Replacements in an antibody Fv against the hnRNP M RRM domain

The target is an RRM domain of human heterogeneous nuclear ribonucleoprotein M.

Target sequence: STVFVANLDYKVGWKKLKEVFSMAGVVVRADILEDKDGKSRGIGTVTFEQSIEAVQAISMFNGQLLFDRPMHVKMDER

Starting Fv, numbered sequentially along each chain: VH: QVQLVQSGAEVKKPGASVKVSCKASGYTFTSGFINWVRQAPGQGLEWMGWINPNNGTANYAQKVQGRVTMTADTSTSTAYMDLRSLRSDDTAVYYCARYAFGETGPLMDVWGQGTTVTVSS VL: DIVMTQTPLSLSVTPGQPASISCKSSQSPSSEGGFILLYWYLQKPGQPPQLLIYKVSERASGVPDRFSGSGSGTDFTLKISRVEAEDVGIYYCMQIRGVLITFGQGTKVEIK

The predicted pose of the binder on its target:
């Protein structure tokens, strides 16, 4: 029930990611992956309560602009 | 300046269809969704659905599922709502509204002026 | 299905007096860490709705500070500290949850 999100603008923290992806379902957890200096790698994960919500998020947001960058959203394959 | 301009009023008979347009300007059309919301005379707001212009994905309210199609034409920055098999209780003002993302988003912040659709025998 | 219930449905207020509108969602808060997007709109006579409050308590640009939003869980409130003539209209709460949008039934505010 987790999606992988790439090509995020550096302004997108976990809170903004959670706010936006809450439109697709109940977000249990949102994370931004950081480099060794604590800076965003433009990559994150969003975990939903139900797997259907993750499918909805992909349908809803893959290719969607956020701060003028198209998000790449796919199922986390684990 | 962000603006949504809708097509003009329509008078229809039961069983007909109506297609309302919503032309966007002042922002990147694919950066947000377009919602459609209607309001029957003397009644509250009723959400009908949204369209994502970027990928063509739409979601519809259950009450209109099967009778409505929402589309977007990115070359003209125009969203459309096509409602079929009209009934008298479809008489309403139909609004489009932008769903914006970004610093303050998600927001439904900019609304069109409304399109009156009258369905009568 | 989420139902948004507003009370009162109609409110007649003496100018300069406060007003308070309740909006209750039929569902409990989402699971721990969940997020409910809740908004307030004003529809003045003859106009499309306009955004007043987003994310429960944030005022939209240009909205006077006499408007405030609050709430948590399933219970949300819009307050107008001093009602003015320009505040007349119908107020709606709105929730985004899942891919769906739900409005309350509206609260008509009039000047007495």
């Amino acid at each position: 029930s987790t999606v992988f999100v790439a090509n995020l603008d550096y302004k997108v923290g976990w809170k903004k990611l959670k706010e936006v992806f809450s439109m697709a379902g109940v977000v249990v957890r949102a994370d931004i992956l950081e480099d060794k200096d604590g800076k965003s790698r433009g990559i994150g994960t969003v975990t939903f309560e139900q797997s259907i919500e993750a499918v909805q998020a992909i349908s809803m947001f893959n290719g969607q602009l956020l701060f003028d960058r198209p998000m790449h959203v796919k199922m986390d394959e684990r | 300046q962000v603006q949504l301009v809708q097509s003009g009023a329509e008078v229809k008979k039961p069983g007909a269809s109506v297609k309302v347009s919503c032309k966007a300007s002042g922002y990147t059309f694919t950066s947000g969704f377009i919602n459609w919301v209607r309001q029957a005379p003397g009644q509250g707001l009723e959400w009908m659905g949204w369209i994502n212009p970027n990928n063509g994905t739409a979601n519809y309210a259950q009450k209109v599922q099967g009778r409505v199609t929402m589309t977007a034409d990115t070359s003209t920055s125009t969203a459309y709502m096509d409602l079929r098999s009209l009934r008298s209780d479809d008489t309403a003002v139909y609004y489009c509204a932008r769903y914006a993302f970004g610093e303050t988003g998600p927001l439904m912040d900019v609304w069109g002026q409304g399109t009156t659709v009258t369905v009568s025998s | 299905d989420i139902v948004m219930t507003q009370t009162p449905l109609s409110l007649s207020v003496t100018p300069g007096q406060p007003a308070s509108i309740s909006c209750k969602s039929s569902q409990s808060p989402s699971s721990e860490g969940g997020f409910i997007l809740l908004y307030w709109y004003l529809q003045k006579p003859g106009q499309p709705p306009q955004l007043l409050i987003y994310k429960v308590s944030e005022r939209a640009s240009g909205v006077p500070d006499r408007f405030s939003g609050s709430g948590s869980g399933t219970d949300f409130t819009l307050k107008i500290s001093r009602v003015e003539a320009e505040d007349v209209g119908i107020y709606y709460c709105m929730q985004i949850r899942g891919v769906l949008i739900t409005f309350g039934q509206g609260t008509k505010v009039e000047i007495k």

All structures here are computer models, and the binding effects are predicted from them rather than measured.

1. Heavy-chain Glu103 to Val is paired with light-chain Gly98 to Tyr. The glutamate's backbone hydrogen-bonds to target Lys16, and the glycine grazes target Ser22 through Gly25. With these replacements made, the starting design is predicted to be much the better binder, so it remains the parent, the best design so far. Val103 keeps the bond and reaches target Phe67, and Tyr98 meets target Glu53, but other heavy-chain bonds to target Gln64 and Lys16 disappear, perhaps outweighing the gains.

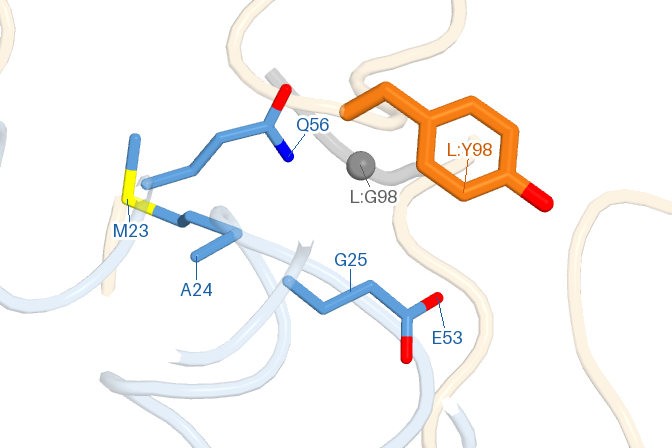
Light-chain Gly98 (gray) to Tyr (orange), with target Met23, Ala24, Gly25, Glu53 and Gln56 in blue. Only one of the repeated predictions is pictured each time, with dashes for its possible hydrogen bonds; some don't hold up in repeat predictions, and the text doesn't count them.

2. The same positions, by target Lys16 and Ser22 through Gly25, now take heavy-chain Glu103 to Arg and light-chain Gly98 to Leu. Against the parent, this is predicted to leave a far poorer binder. The Fv cannot be placed reliably, so repulsion between the arginine and target Lys16 is only a guess.

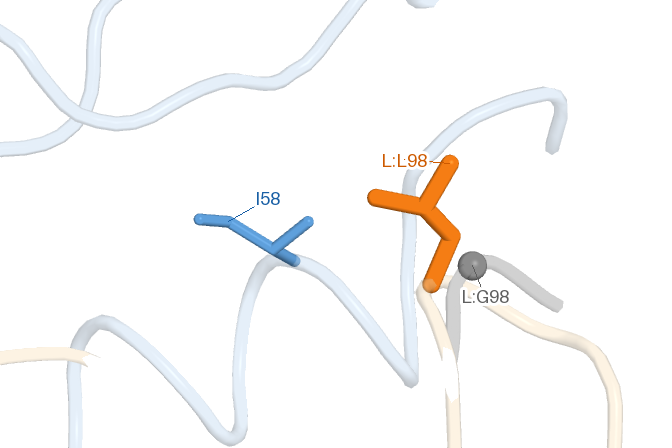
Light-chain Gly98 to Leu with target Ile58, the parent superposed on the new pose.

3. Heavy-chain Phe33 to Ser and Pro106 to Leu change a ring lying against target Met60 and Gln64 and a proline against target Glu19 and Met23. Engineered into the parent, they greatly loosen predicted binding. Ser33 hydrogen-bonds to Gln64 and Leu106 keeps Met23, but heavy-chain Thr30 and Ser31 lose their bonds to Gln64. Uncovering the hydrophobic Met60 is a likely cost.

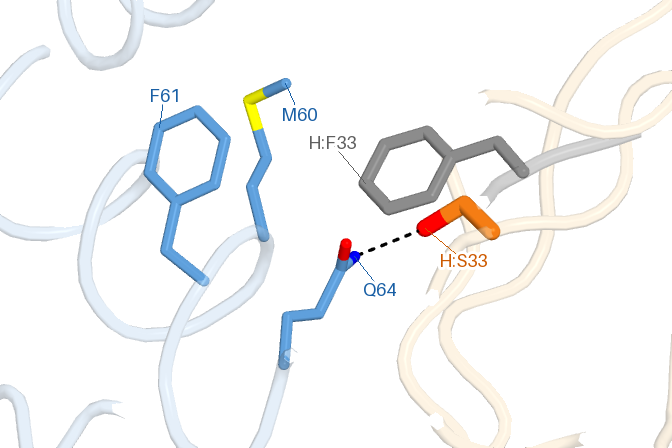
Heavy-chain Phe33 to Ser, with target Met60, Phe61 and Gln64.

4. Heavy-chain Tyr99 to Lys and light-chain Leu37 to Tyr both alter residues resting on target Met23. Relative to the parent, they seem to strongly disfavor the modelled complex. No dependable pose emerges, though a charge beside the methionine would plausibly be expensive to bury.

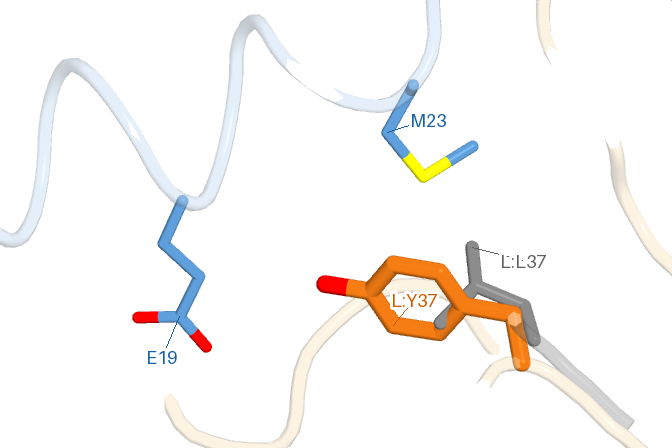
Light-chain Leu37 to Tyr with target Glu19 and Met23, the parent superposed on the new pose.

5. Heavy-chain Ser31 to Leu comes with light-chain Ser31 to Phe. The first serine touches target Leu65 and bonds through its backbone to target Gln64; the second skims target Val26, Val28 and Glu49. When introduced, the pair is predicted to impair binding severely. The placement is too uncertain for contacts to explain why.

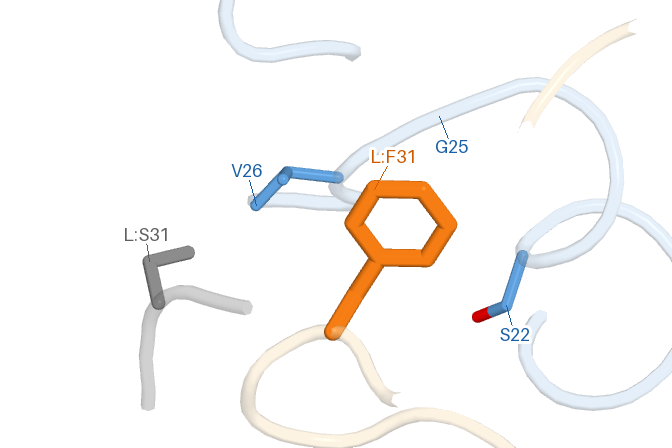
Light-chain Ser31 to Phe with target Ser22, Gly25 and Val26, the parent superposed on the new pose.

6. Heavy-chain Ser31 to Tyr, beside target Gln64 and Leu65, accompanies heavy-chain Phe101 to Trp, where the ring contacts target Met23, Phe61 and Gln64. With both in place, the parent is predicted to be outperformed, and this variant succeeds it. Trp101 adds target Val20 and a hydrogen bond to the Leu65 backbone. Tyr31 stays on Leu65, while the backbone bond to Gln64 passes to heavy-chain Gly32. The indole probably fills the hydrophobic patch better, although neither replacement is tested alone.

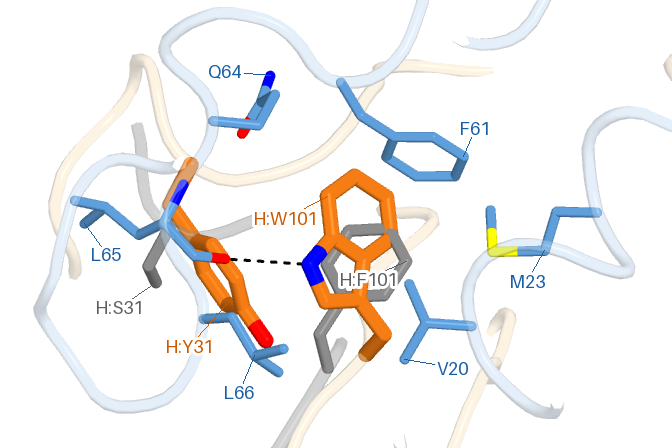
Heavy-chain Phe101 to Trp and Ser31 to Tyr, with target Val20, Met23, Phe61, Gln64 and Leu65.

7. Heavy-chain Phe33 to Asn and light-chain Phe35 to Tyr alter the rings on target Met60 and Gln64 and on target Lys15, Lys18 and Glu19, respectively. The prediction is a much poorer binder than the parent. Asn33 bonds to Gln64 and the Met60 backbone, and Tyr35 to the Lys15 backbone, but heavy-chain Thr30 and Trp101 lose hydrogen bonds. Polar contacts again appear a poor exchange for covering Met60.

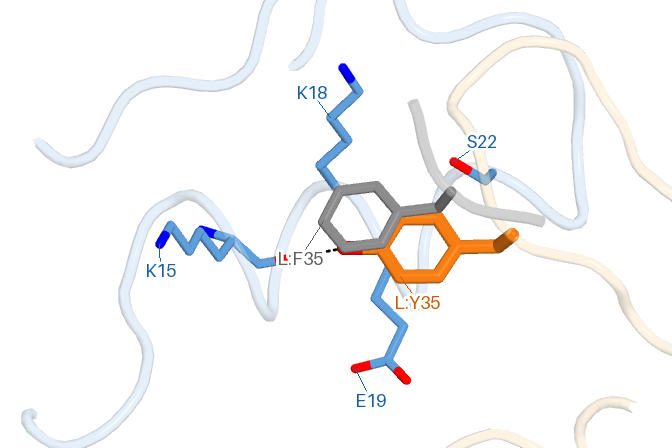
Light-chain Phe35 to Tyr, with target Lys15, Lys18, Glu19 and Ser22.

8. Light-chain Phe35 to Tyr, on the same target helix, now joins heavy-chain Glu103 to Gly, where the glutamate contacts target Lys16 and Phe67. Built into the parent, they loosen computed binding considerably. Tyr35 bonds to target Glu19 but leaves the lysines for target Ser22, and Gly103 gives up Phe67. Lost packing and a floppier CDR-H3 could both contribute.

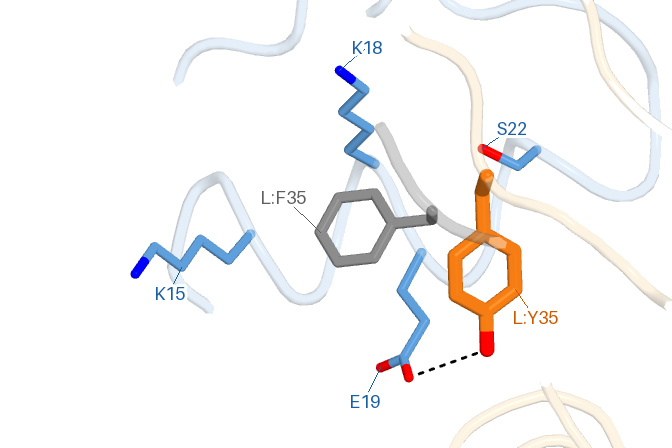
Light-chain Phe35 to Tyr, shown with target Lys15, Lys18, Glu19 and Ser22.

9. Heavy-chain Gly32 to His and Trp101 to Phe change the glycine bonded to target Gln64 and the indole on target Val20, Met23 and Phe61. In the model, they strongly disfavor complex formation. His32 only brushes Gln64, and Phe101 keeps the hydrophobic contacts but cannot bond to target Leu65. Neighboring heavy-chain hydrogen bonds also go, suggesting that histidine crowds the loops.

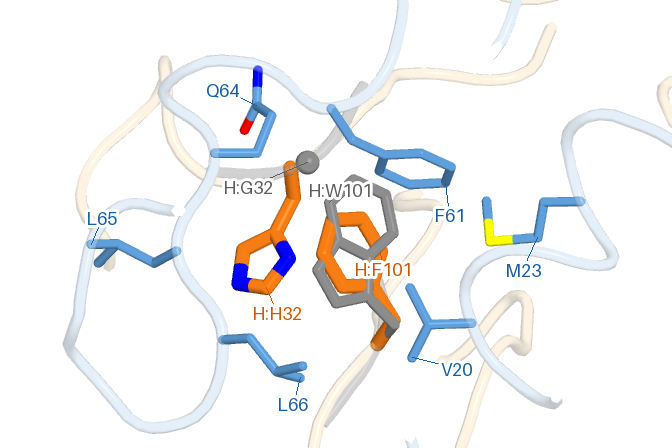
Heavy-chain Trp101 to Phe and Gly32 to His, with target Val20, Met23, Phe61, Gln64 and Leu65.

10. Heavy-chain Asn54 to Tyr and Gly105 to Ser replace an amide bonded to the target Gly63 backbone and a glycine grazing target Lys16 and Glu19. Introduced together, they are expected to impair binding. Tyr54 lies against target Asn62 and Gly63 without that bond, and Ser105 finds no lasting partner. The pose shifts, and the loss of further CDR-H2 bonds to the target backbone probably matters.

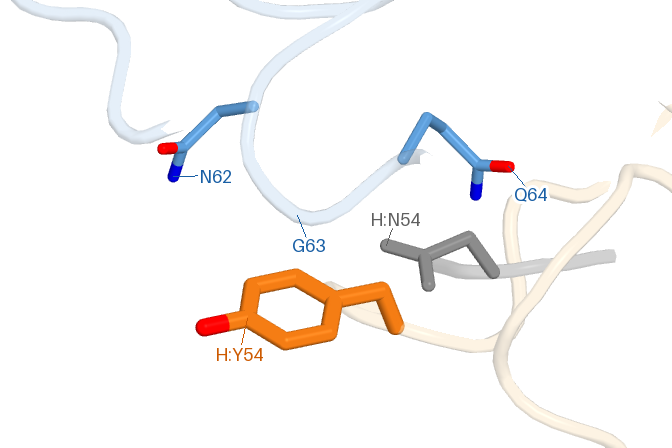
Heavy-chain Asn54 to Tyr, with target Asn62, Gly63 and Gln64.

11. Heavy-chain Gly102 to Ile is combined with light-chain Glu32 to Asn. The glycine's backbone bonds to target Lys16, while the glutamate hardly reaches target Val27. If both are made, the parent is predicted to be by far the better binder. Asn32 bonds to target Ser22 and Val27, but Ile102 disengages and the Fv shifts. The light-chain gains apparently cannot repay the CDR-H2 hydrogen bonds broken in that move.

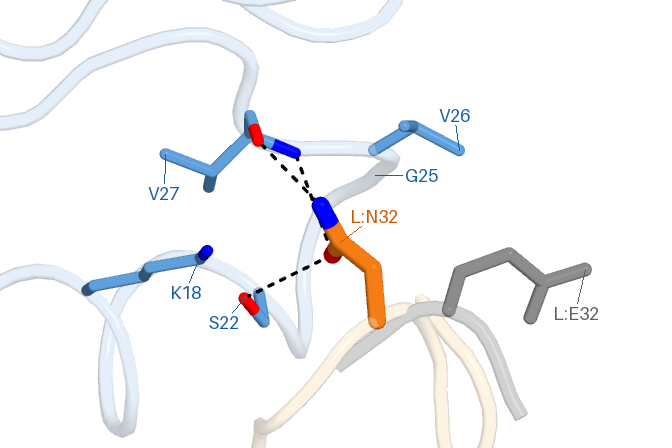
Light-chain Glu32 to Asn with target Ser22, Val26 and Val27, the parent superposed on the new pose.

12. Heavy-chain Tyr31 to Leu and Gly102 to Val change residues contacting target Leu65 and Lys16, respectively. Against the parent, a far poorer binder is predicted. Leu31 still covers Leu65, but Val102 loses Lys16, and heavy-chain Asn52 and Asn54 lose hydrogen bonds. CDR-H3 may need a backbone conformation that only glycine adopts easily.

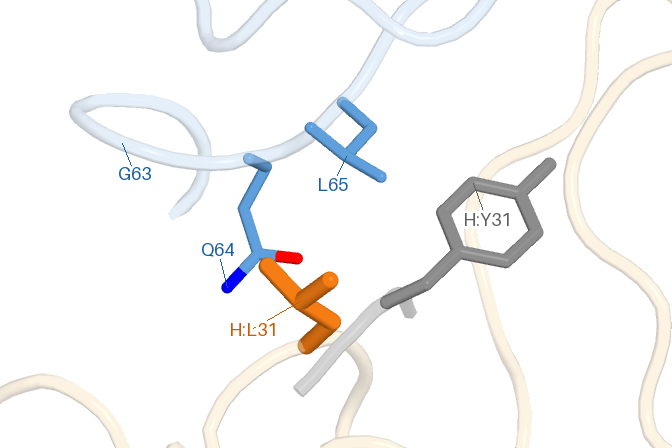
Heavy-chain Tyr31 to Leu, with target Gly63, Gln64 and Leu65.

13. Heavy-chain Gly32 to Asn and Gly102 to Trp add side chains where the backbone bonds to target Gln64 and Lys16. Engineered into the parent, they sharply loosen modelled binding. Trp102 retains its bond, but Asn32 and heavy-chain Thr30 and Asn52 lose theirs to Gln64. Disturbing the network around that glutamine is the likeliest cost.

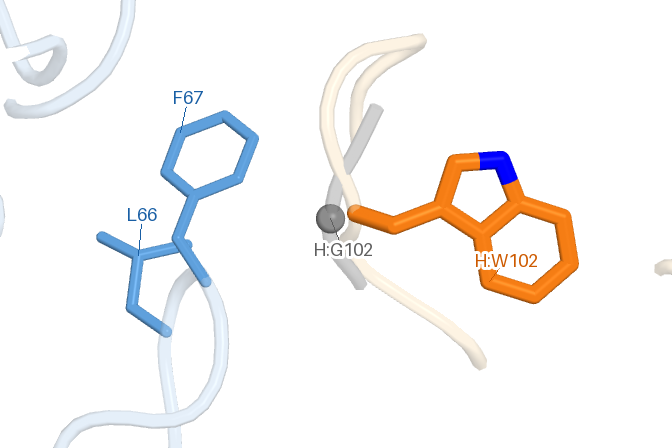
Heavy-chain Gly102 to Trp, with target Leu66 and Phe67.

14. Heavy-chain Phe33 to Leu and Pro106 to Tyr change the ring on target Met60 and Gln64 and the proline on target Glu19 and Met23. They are predicted to favor complex formation, and both pass into the new parent. Leu33 preserves the ring's contacts. The pose shifts as Tyr106 takes over target Val20, Met23, Phe61 and the Leu65 backbone bond from heavy-chain Trp101, which moves onto target Leu65, Leu66 and Phe67. Covering more hydrophobic surface probably explains the pair's gain.

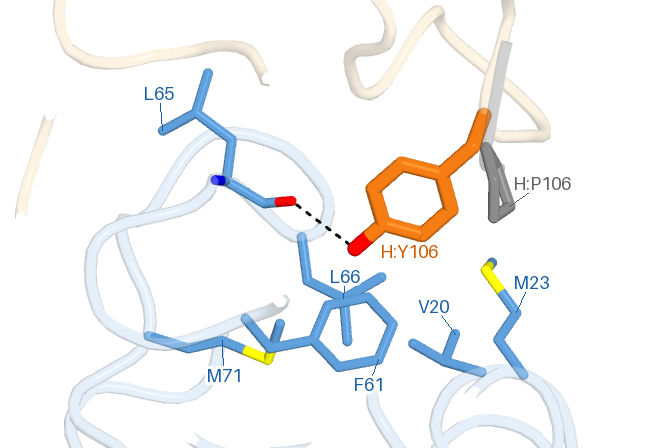
Heavy-chain Pro106 to Tyr with target Val20, Met23, Phe61 and Leu65, the previous parent superposed on the new pose.

15. Heavy-chain Asn55 to Trp and Trp101 to Phe replace an amide bonded to the target Ser59 backbone and the indole on target Leu65 through Phe67. Together they have essentially no predicted effect on binding, and the parent stays. Trp55 rests on target Ile58 and Asn62, while Phe101 keeps the indole's partners. In this pose, either aromatic seems adequate at position 101.

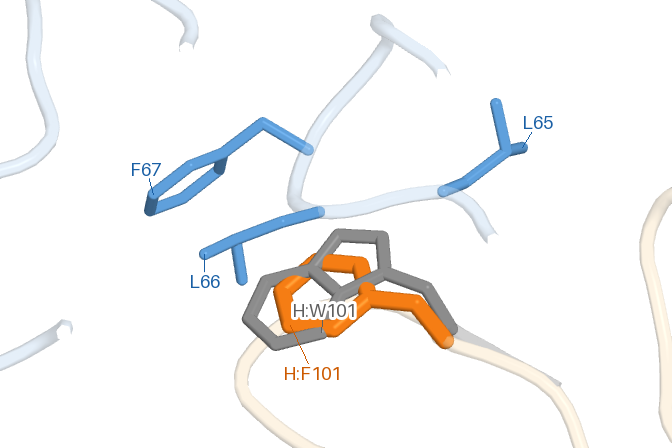
Heavy-chain Trp101 to Phe, with target Leu65, Leu66 and Phe67.

16. Light-chain Glu32 to Arg and Val99 to Ala change a residue without steady contacts and one touching target Ala24, Gln56 and Met60, its backbone bonded to target Met23. With both made, the parent is predicted to be roughly matched, and it is retained. Arg32 picks up hydrogen bonds to target Lys18 and Val28, while Ala99 keeps the Met23 bond with less packing. The effects may be small or may cancel.

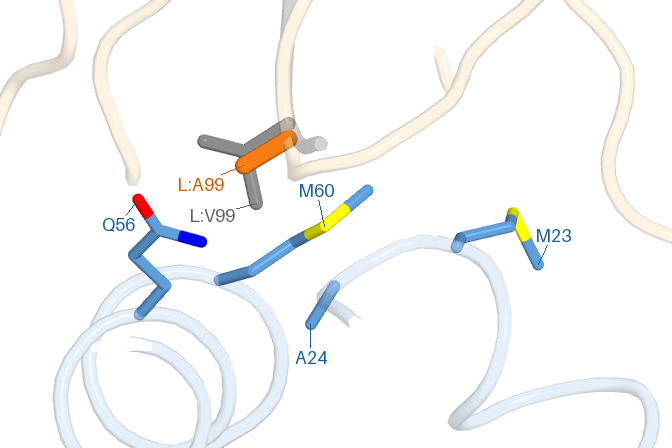
Light-chain Val99 to Ala, with target Met23, Ala24, Gln56 and Met60.

17. Light-chain Leu37 to Phe, where leucine touches target Met23, joins light-chain Val99 to Ala, beside target Ala24, Gln56 and Met60. The prediction is a slightly better binder, which becomes the parent. Phe37 spans target Glu19 and Met23, and Ala99 keeps only its backbone bond. The broader ring may supply the small gain, but its effect is not isolated.

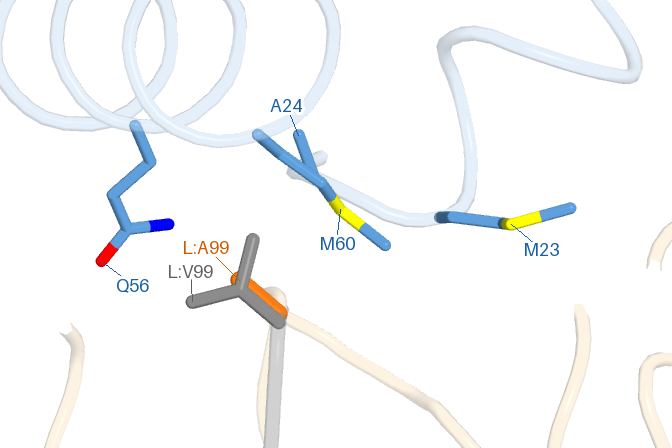
Light-chain Val99 to Ala, shown with target Met23, Ala24, Gln56 and Met60.

18. Heavy-chain Gly105 to Ser and light-chain Gly33 to Asp replace glycines with no persistent target contact. Built into the parent, they leave predicted binding about the same, and neither is kept. Ser105 remains unengaged, while Asp33 forms a salt bridge with target Lys18. Such a bridge, if exposed to water, may barely repay its desolvation.

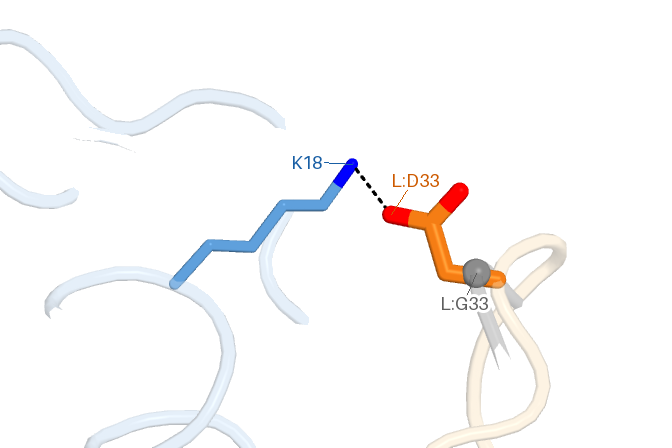
Light-chain Gly33 to Asp, with target Lys18.

The best design is variant 17, predicted to bind far better than the starting Fv. It carries heavy-chain Ser31 to Tyr, Phe33 to Leu, Phe101 to Trp and Pro106 to Tyr, with light-chain Leu37 to Phe and Val99 to Ala.

Final sequence: VH: QVQLVQSGAEVKKPGASVKVSCKASGYTFTYGLINWVRQAPGQGLEWMGWINPNNGTANYAQKVQGRVTMTADTSTSTAYMDLRSLRSDDTAVYYCARYAWGETGYLMDVWGQGTTVTVSS VL: DIVMTQTPLSLSVTPGQPASISCKSSQSPSSEGGFIFLYWYLQKPGQPPQLLIYKVSERASGVPDRFSGSGSGTDFTLKISRVEAEDVGIYYCMQIRGALITFGQGTKVEIK

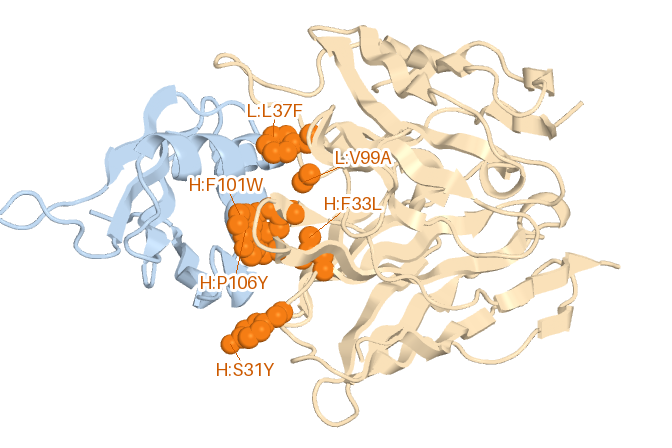
The whole final complex, with the target pale blue, the Fv pale orange and side chains that differ from the start as orange spheres.

The predictions favor aromatic cover over this target's hydrophobic surface. Heavy-chain Tyr106 sits on target Val20, Met23 and Phe61 and bonds to the target Leu65 backbone, while Trp, or perhaps Phe, at heavy-chain 101 covers target Leu65 through Phe67. Heavy-chain Tyr31 lies on target Leu65 and Pro70, and heavy-chain Tyr99 and light-chain Phe37 flank Met23. Target Met60 suits a nonpolar residue at heavy-chain 33, alongside heavy-chain Trp50.

Around that core, they favor keeping the hydrogen bonds from heavy-chain Thr30, Gly32 and Asn52 to target Gln64, and from CDR-H2 to the target backbone. Light-chain Phe35 and Lys55 hold the helix at target Glu19, and light-chain 99 can be small, apparently because its backbone does the work.

Since replacements come in pairs, individual blame is tentative, but the predictions argue against polar residues at heavy-chain 33, replacing heavy-chain Gly32, Gly102 or Glu103, bulk at light-chain 98 and tyrosine at light-chain 35. Extra polar contacts at the rim bring little predicted benefit, especially when central hydrogen bonds are lost along the way.